# Side-chain changes in a minibinder against a Dabb family protein

Target, a Dabb family protein from Dadabacteria bacterium: MIKRMVMWKLKDLHEGMSKDELIAKFEQELEGLKSAVPEIKTMELGKSFSELPVTYDVALYSEFDSKEDYEVFLKHPKHLEVGKFIRQIRTDVALVEYET

Starting binder, 68 residues: MRERVVRFLVEKRYEELVEWVGEQFERMNKEQGIDFHIMVVQLFEHYKADMEFLHKIDDIFFKRFINQ

Computed backbone of the complex, before any changes:
Amino acid sequence: MIKRMVMWKLKDLHEGMSKDELIAKFEQELEGLKSAVPEIKTMELGKSFSELPVTYDVALYSEFDSKEDYEVFLKHPKHLEVGKFIRQIRTDVALVEYET
Amino acid sequence: MRERVVRFLVEKRYEELVEWVGEQFERMNKEQGIDFHIMVVQLFEHYKADMEFLHKIDDIFFKRFINQ
């Protein structure tokens, strides 16, 4: 099983949207992606509630049954669109991909 | 093509990279363009390159292969 954990720091403001508005839009985009790509076995977006200065703003956990399913996700046009969006609004990113 | 992208990124020749990537997209079908774009995005992130120029590449890619 392929597992993926991503976390982002986001801009405070982007095109008139606050950070909370950006998170809400990102959540909507991910719901659409989950619906469009049956190869995504699990997808969970979490908003940080922490006030610790080291924390990131959001985290995404996802699971795929195989590397082949993961590659379908990576190349899917909807994923490419969501990737473009998050790259425009993030200030930092960290990622780990692992197999269990 | 990967080696060429890496050289542009290491040398911080970002404007030349954007132009050259655009030229490569013109010679590619959609599947090739998607594969190449994924590689370019991954290299920008690896080298922590200036995202302004990746945004330009994203715009070119999407206009060429996704939004049409």

The site was a largely helical surface where the target's Leu80 lay among the basic residues Lys75, Lys84, Arg87 and Arg90. The binder met it with helices 3 and 4, using hydrophobic side chains for packing and acidic ones for salt bridges. All structures and effects here were computed rather than measured, with each effect judged by scoring a predicted interface.

## Round 1: Tyrosine in place of Met51

The binder's Met51, in helix 4, rested against the target's Arg87 and Arg90. Tyrosine was predicted to be deleterious and was dropped. It still touched Arg87 and formed a hydrogen bond to Arg90, but its rigid ring may have fitted less well than an aliphatic chain.

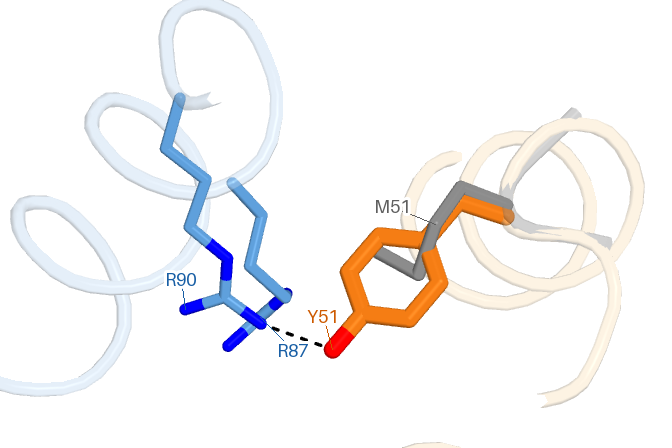
Tyrosine (orange) in place of Met51 (gray), with the target's Arg87 and Arg90 (blue). Only one of the repeated predictions is pictured each time, with dashes for its possible hydrogen bonds; the text goes by what most predictions agree on, which may be fewer bonds.

## Round 2: Tryptophan in place of Phe62

Phe62, in binder helix 4, lay against the target's Leu80, Glu81 and Lys84. The tryptophan variant ranked worse than the start. It kept those partners, and the binder's Ile38 gained contact with the target's Leu74, so the contacts alone did not explain the loss.

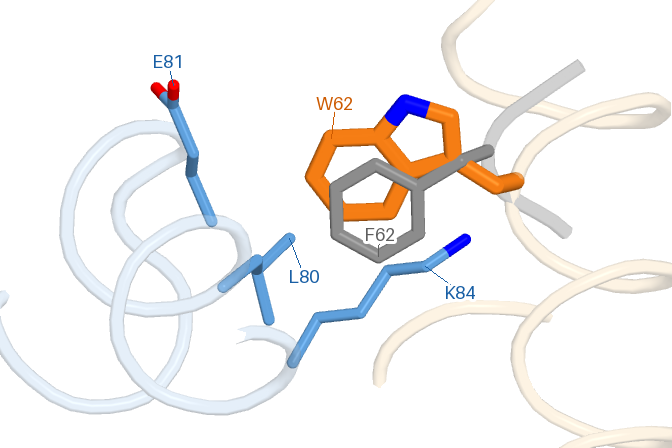
Tryptophan in place of Phe62, with the target's Leu80, Glu81 and Lys84.

## Round 3: Aspartate in place of Glu45

From binder helix 3, Glu45 formed a salt bridge with the target's Arg90. Aspartate was predicted to boost binding, and this variant became the current lead. The bridge remained, and the shorter side chain perhaps gave up less freedom in forming it.

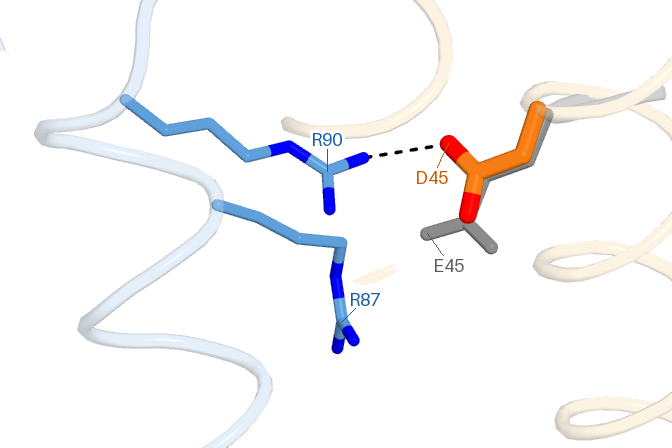
Aspartate in place of Glu45, with the target's Arg87 and Arg90.

## Round 4: Lysine in place of Phe62

In the current lead, Phe62 still covered the target's Leu80, Glu81 and Lys84. Lysine was expected to hurt badly. The complex could not be modelled reliably, but losing the ring and adding positive charge near Lys84 were plausible causes.

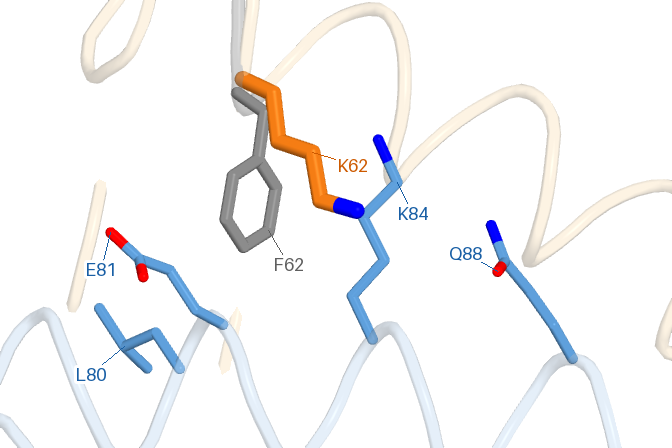
Lysine in place of Phe62, overlaid on the earlier pose, with the target's Leu80, Glu81, Lys84 and Gln88.

## Round 5: Tryptophan in place of Asp58

Asp58, in binder helix 4, touched the target's Lys84 and formed a salt bridge with its Arg87. With tryptophan, the design ranked far worse. Its placement was uncertain, though a bulky neutral ring would forfeit the charge pairing and might crowd both target residues.

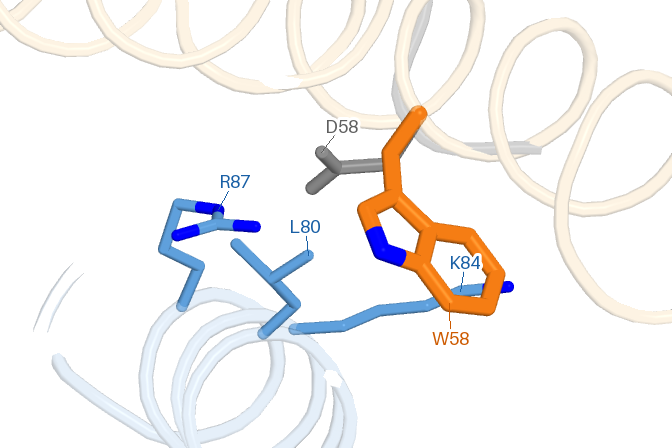
Tryptophan in place of Asp58, overlaid on the earlier pose, with the target's Leu80, Lys84 and Arg87.

## Round 6: Valine in place of Phe62

The ring of the binder's Phe62 spanned the target's Leu80, Glu81 and Lys84. Valine was far inferior by the score. It reached only Lys84, and new contacts from the binder's Ile66 to the target's Pro77 and Glu81 did not compensate. Although hydrophobic, valine was probably too short to cover the patch.

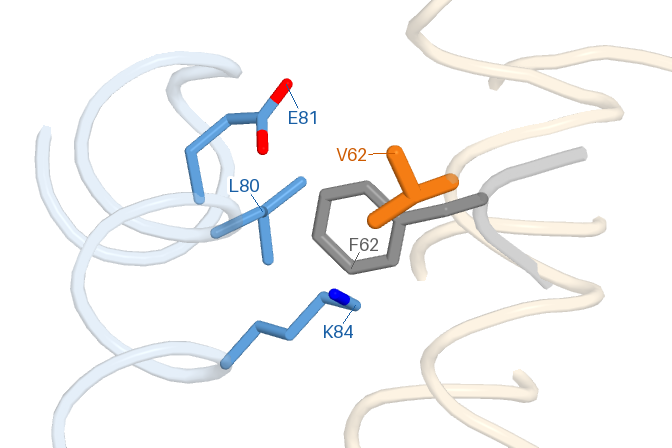
Valine in place of Phe62, with the target's Leu80, Glu81 and Lys84.

## Round 7: Leucine in place of Phe61

Phe61, in binder helix 4, leaned on the target's Leu80. The change was predicted to diminish binding. Leucine made no consistent contact with the target, suggesting that the ring's reach was needed to meet Leu80.

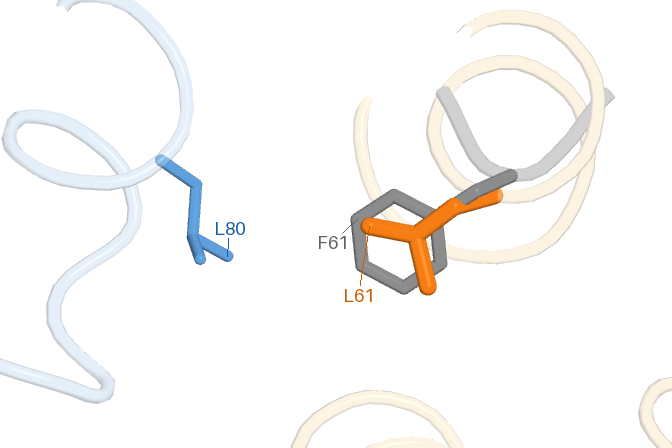
Leucine in place of Phe61, with the target's Leu80.

## Round 8: Leucine in place of Met51

In the current lead, Met51 touched the target's Arg87. Leucine was predicted to be neutral, so methionine stayed. The new side chain met Arg90 instead, while the binder's His55 gained a hydrogen bond to the backbone of Arg87, apparently an even exchange.

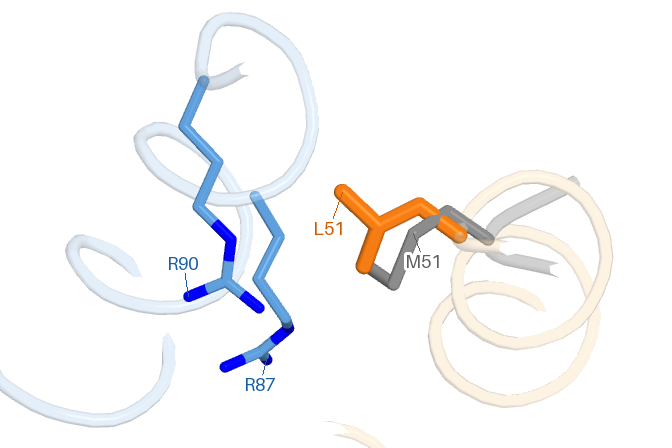
Leucine in place of Met51, with the target's Arg87 and Arg90.

## Round 9: Glutamine in place of Ile38

Ile38, in binder helix 3, nestled against the target's Leu74 and Lys75. Glutamine ranked far worse than the current lead. No dependable arrangement of the complex emerged, but a polar amide probably suited neither the leucine nor the hydrocarbon stem of the lysine.

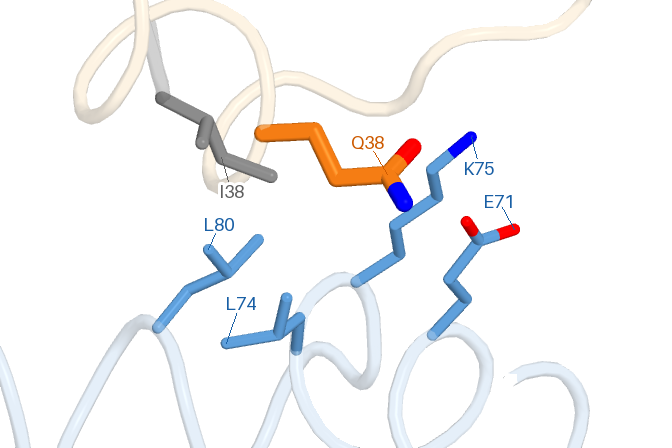
Glutamine in place of Ile38, overlaid on the earlier pose, with the target's Glu71, Leu74, Lys75 and Leu80.

## Round 10: Tyrosine in place of Leu54

Leu54, in binder helix 4, sat against the target's Arg87. Tyrosine was predicted to be strongly deleterious. It also lay against Arg87, so the contacts offered no explanation, though a stiff ring may have been hard to accommodate.

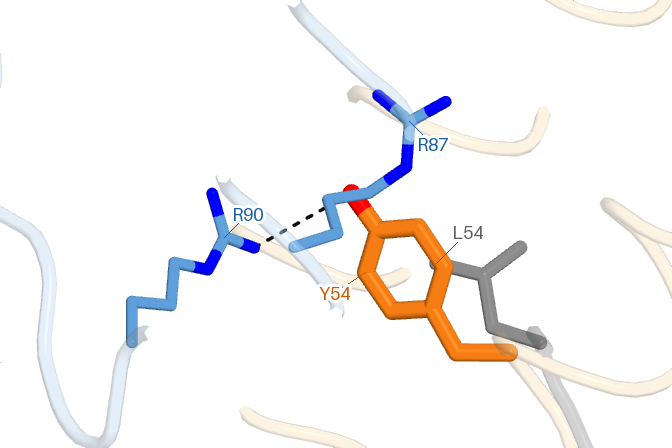
Tyrosine in place of Leu54, with the target's Arg87 and Arg90.

## Round 11: Tryptophan in place of Leu54

The current lead still had Leu54 against the target's Arg87. Tryptophan was inferior by the score. It only grazed Arg87, and since this larger ring cost less than tyrosine, size alone seemed unlikely to govern the position.

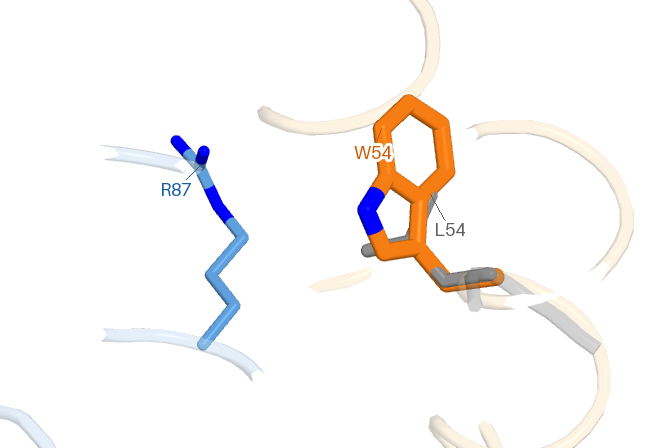
Tryptophan in place of Leu54, with the target's Arg87.

## Round 12: Aspartate in place of Val41

Val41, in binder helix 3, also contacted the target's Arg87. Aspartate was predicted to diminish binding sharply. The binder could not be placed with confidence. Arginine has a nonpolar stem as well as a charged tip, and an acid here may have been buried without reaching the tip.

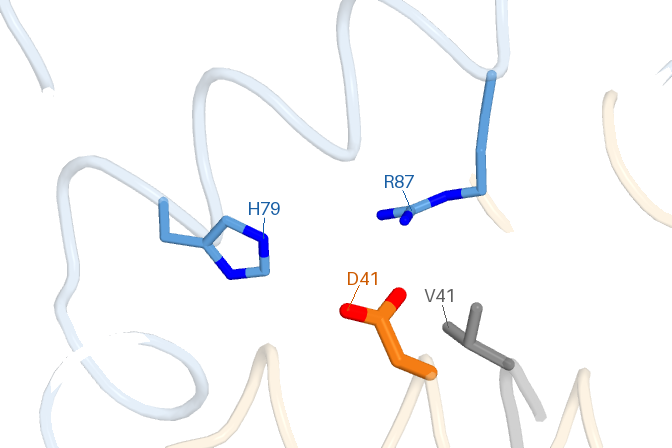
Aspartate in place of Val41, overlaid on the earlier pose, with the target's His79 and Arg87.

## Round 13: Methionine in place of Leu54

The binder's Leu54 presented a branched side chain to the target's Arg87. Methionine was expected to help, and it joined Asp45 in the current lead. It made only faint contact with Arg87, so direct packing did not account for the gain. Its flexible chain may have settled more easily than leucine or either ring.

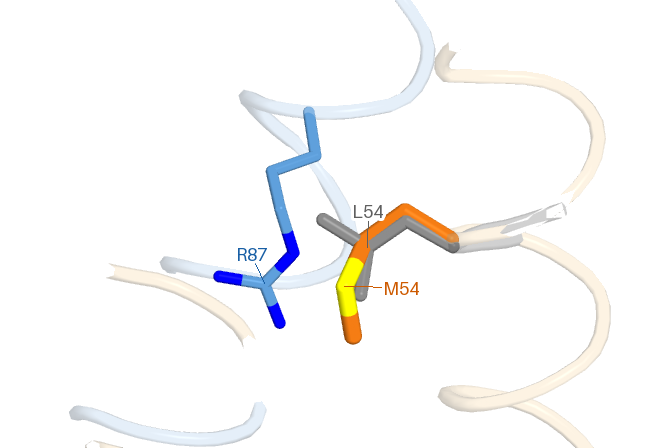
Methionine in place of Leu54, with the target's Arg87.

## Round 14: Threonine in place of Phe62

The binder's Phe62 remained in contact with the target's Leu80, Glu81 and Lys84. With threonine, the design ranked far worse. This small polar residue merely brushed Lys84 and, like valine, probably left too much of the patch uncovered.

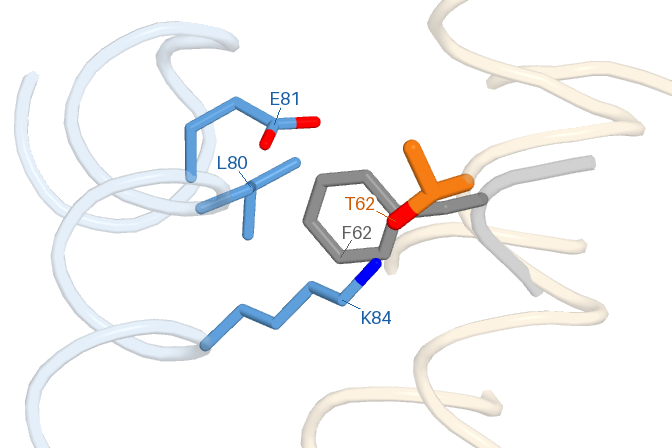
Threonine in place of Phe62, with the target's Leu80, Glu81 and Lys84.

## Round 15: Glutamate in place of Phe62

This change put an acid where the binder's Phe62 met the target's Leu80, Glu81 and Lys84. It was expected to hurt greatly. Glutamate lay along Lys84 and formed a salt bridge with it, and the binder's Lys48 gained another with the target's Asp92. These charge pairs apparently could not replace the lost packing against Leu80 and Glu81.

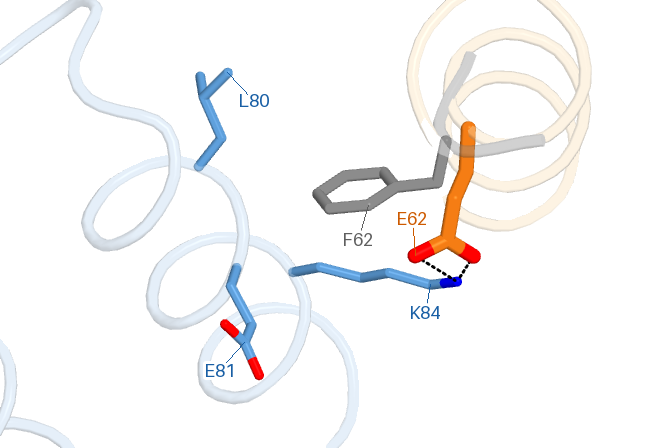
Glutamate in place of Phe62, with the target's Leu80, Glu81 and Lys84.

## Round 16: Proline in place of Asp50

Asp50, in the binder loop before helix 4, had no lasting contact with the target. Proline was superior by the score and was carried forward. It had no lasting contact either, so the effect was presumably indirect, perhaps a stiffer loop that helped position helix 4.

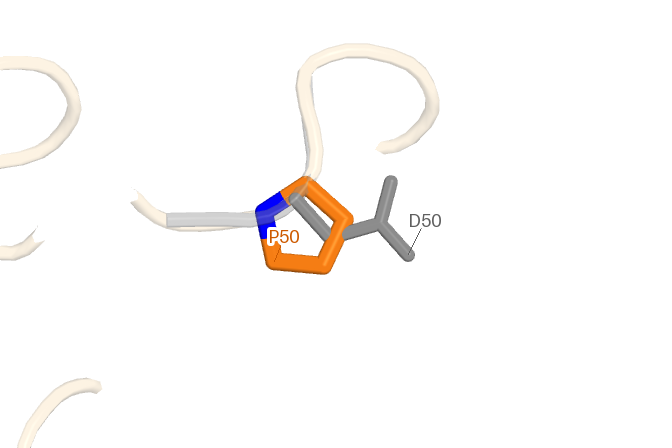
Proline in place of Asp50, with no target residue near enough to draw.

## Round 17: Tryptophan in place of His37

His37, in binder helix 3, lightly touched the target's Leu80 and Arg87. Tryptophan was predicted to be highly deleterious and was not kept. It pressed more fully against both residues, so the contacts left the loss unexplained. Its bulk may have disturbed neighbouring side chains.

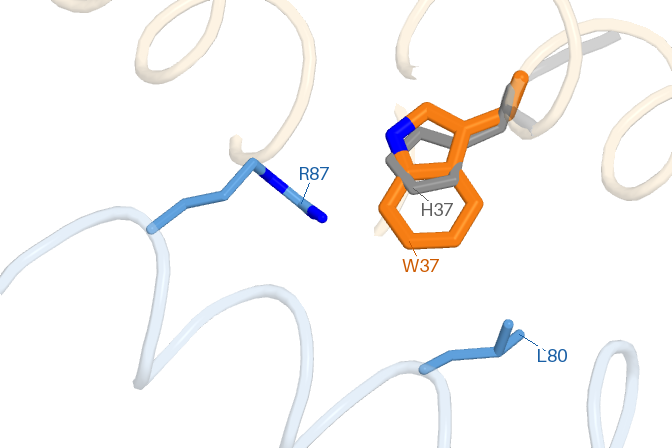
Tryptophan in place of His37, with the target's Leu80 and Arg87.

## What this target wanted from a binder

The best design came from round 16 and ranked far better than the start. It carried aspartate in place of Glu45, proline in place of Asp50 and methionine in place of Leu54.

Final binder: MRERVVRFLVEKRYEELVEWVGEQFERMNKEQGIDFHIMVVQLFDHYKAPMEFMHKIDDIFFKRFINQ

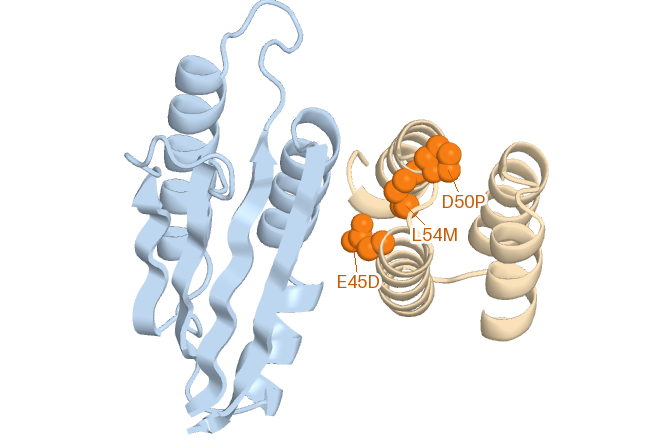
The final complex, with the target pale blue, the binder pale orange and the side chains changed from the start as orange spheres.

The predictions favored hydrophobic packing around the target's Leu80 and along its basic side chains. In the confidently modelled final complex, the binder's Phe62 covered Leu80, Glu81 and Lys84, and phenylalanine had outranked every replacement tried there. The binder's Phe61, Ile38 and Val41 met the target's Leu80, Lys75 and Arg87, respectively, and each was preferred to its one tested alternative. The binder's Ile34, never varied, touched Lys75 and Leu80.

Acidic residues complemented this packing. The binder's Asp35, Asp45, Asp58 and Asp59 paired with the target's Lys75, Arg90, Arg87 and Lys84, respectively. Of these positions only 45 and 58 were varied, and aspartate was favored at both. The binder's His55, also untested, hydrogen-bonded to the backbone of Arg87 and touched the target's Gln88.

Elsewhere on the binder, the predictions favored proline at 50, methionine at 54, and methionine or leucine at 51, although none of these positions was a main contact in the final complex. They argued against large rings at 37, 51, 54 and 58, and against trading the nonpolar residues at 38, 41 and 62 for polar or charged ones, even where a new salt bridge formed.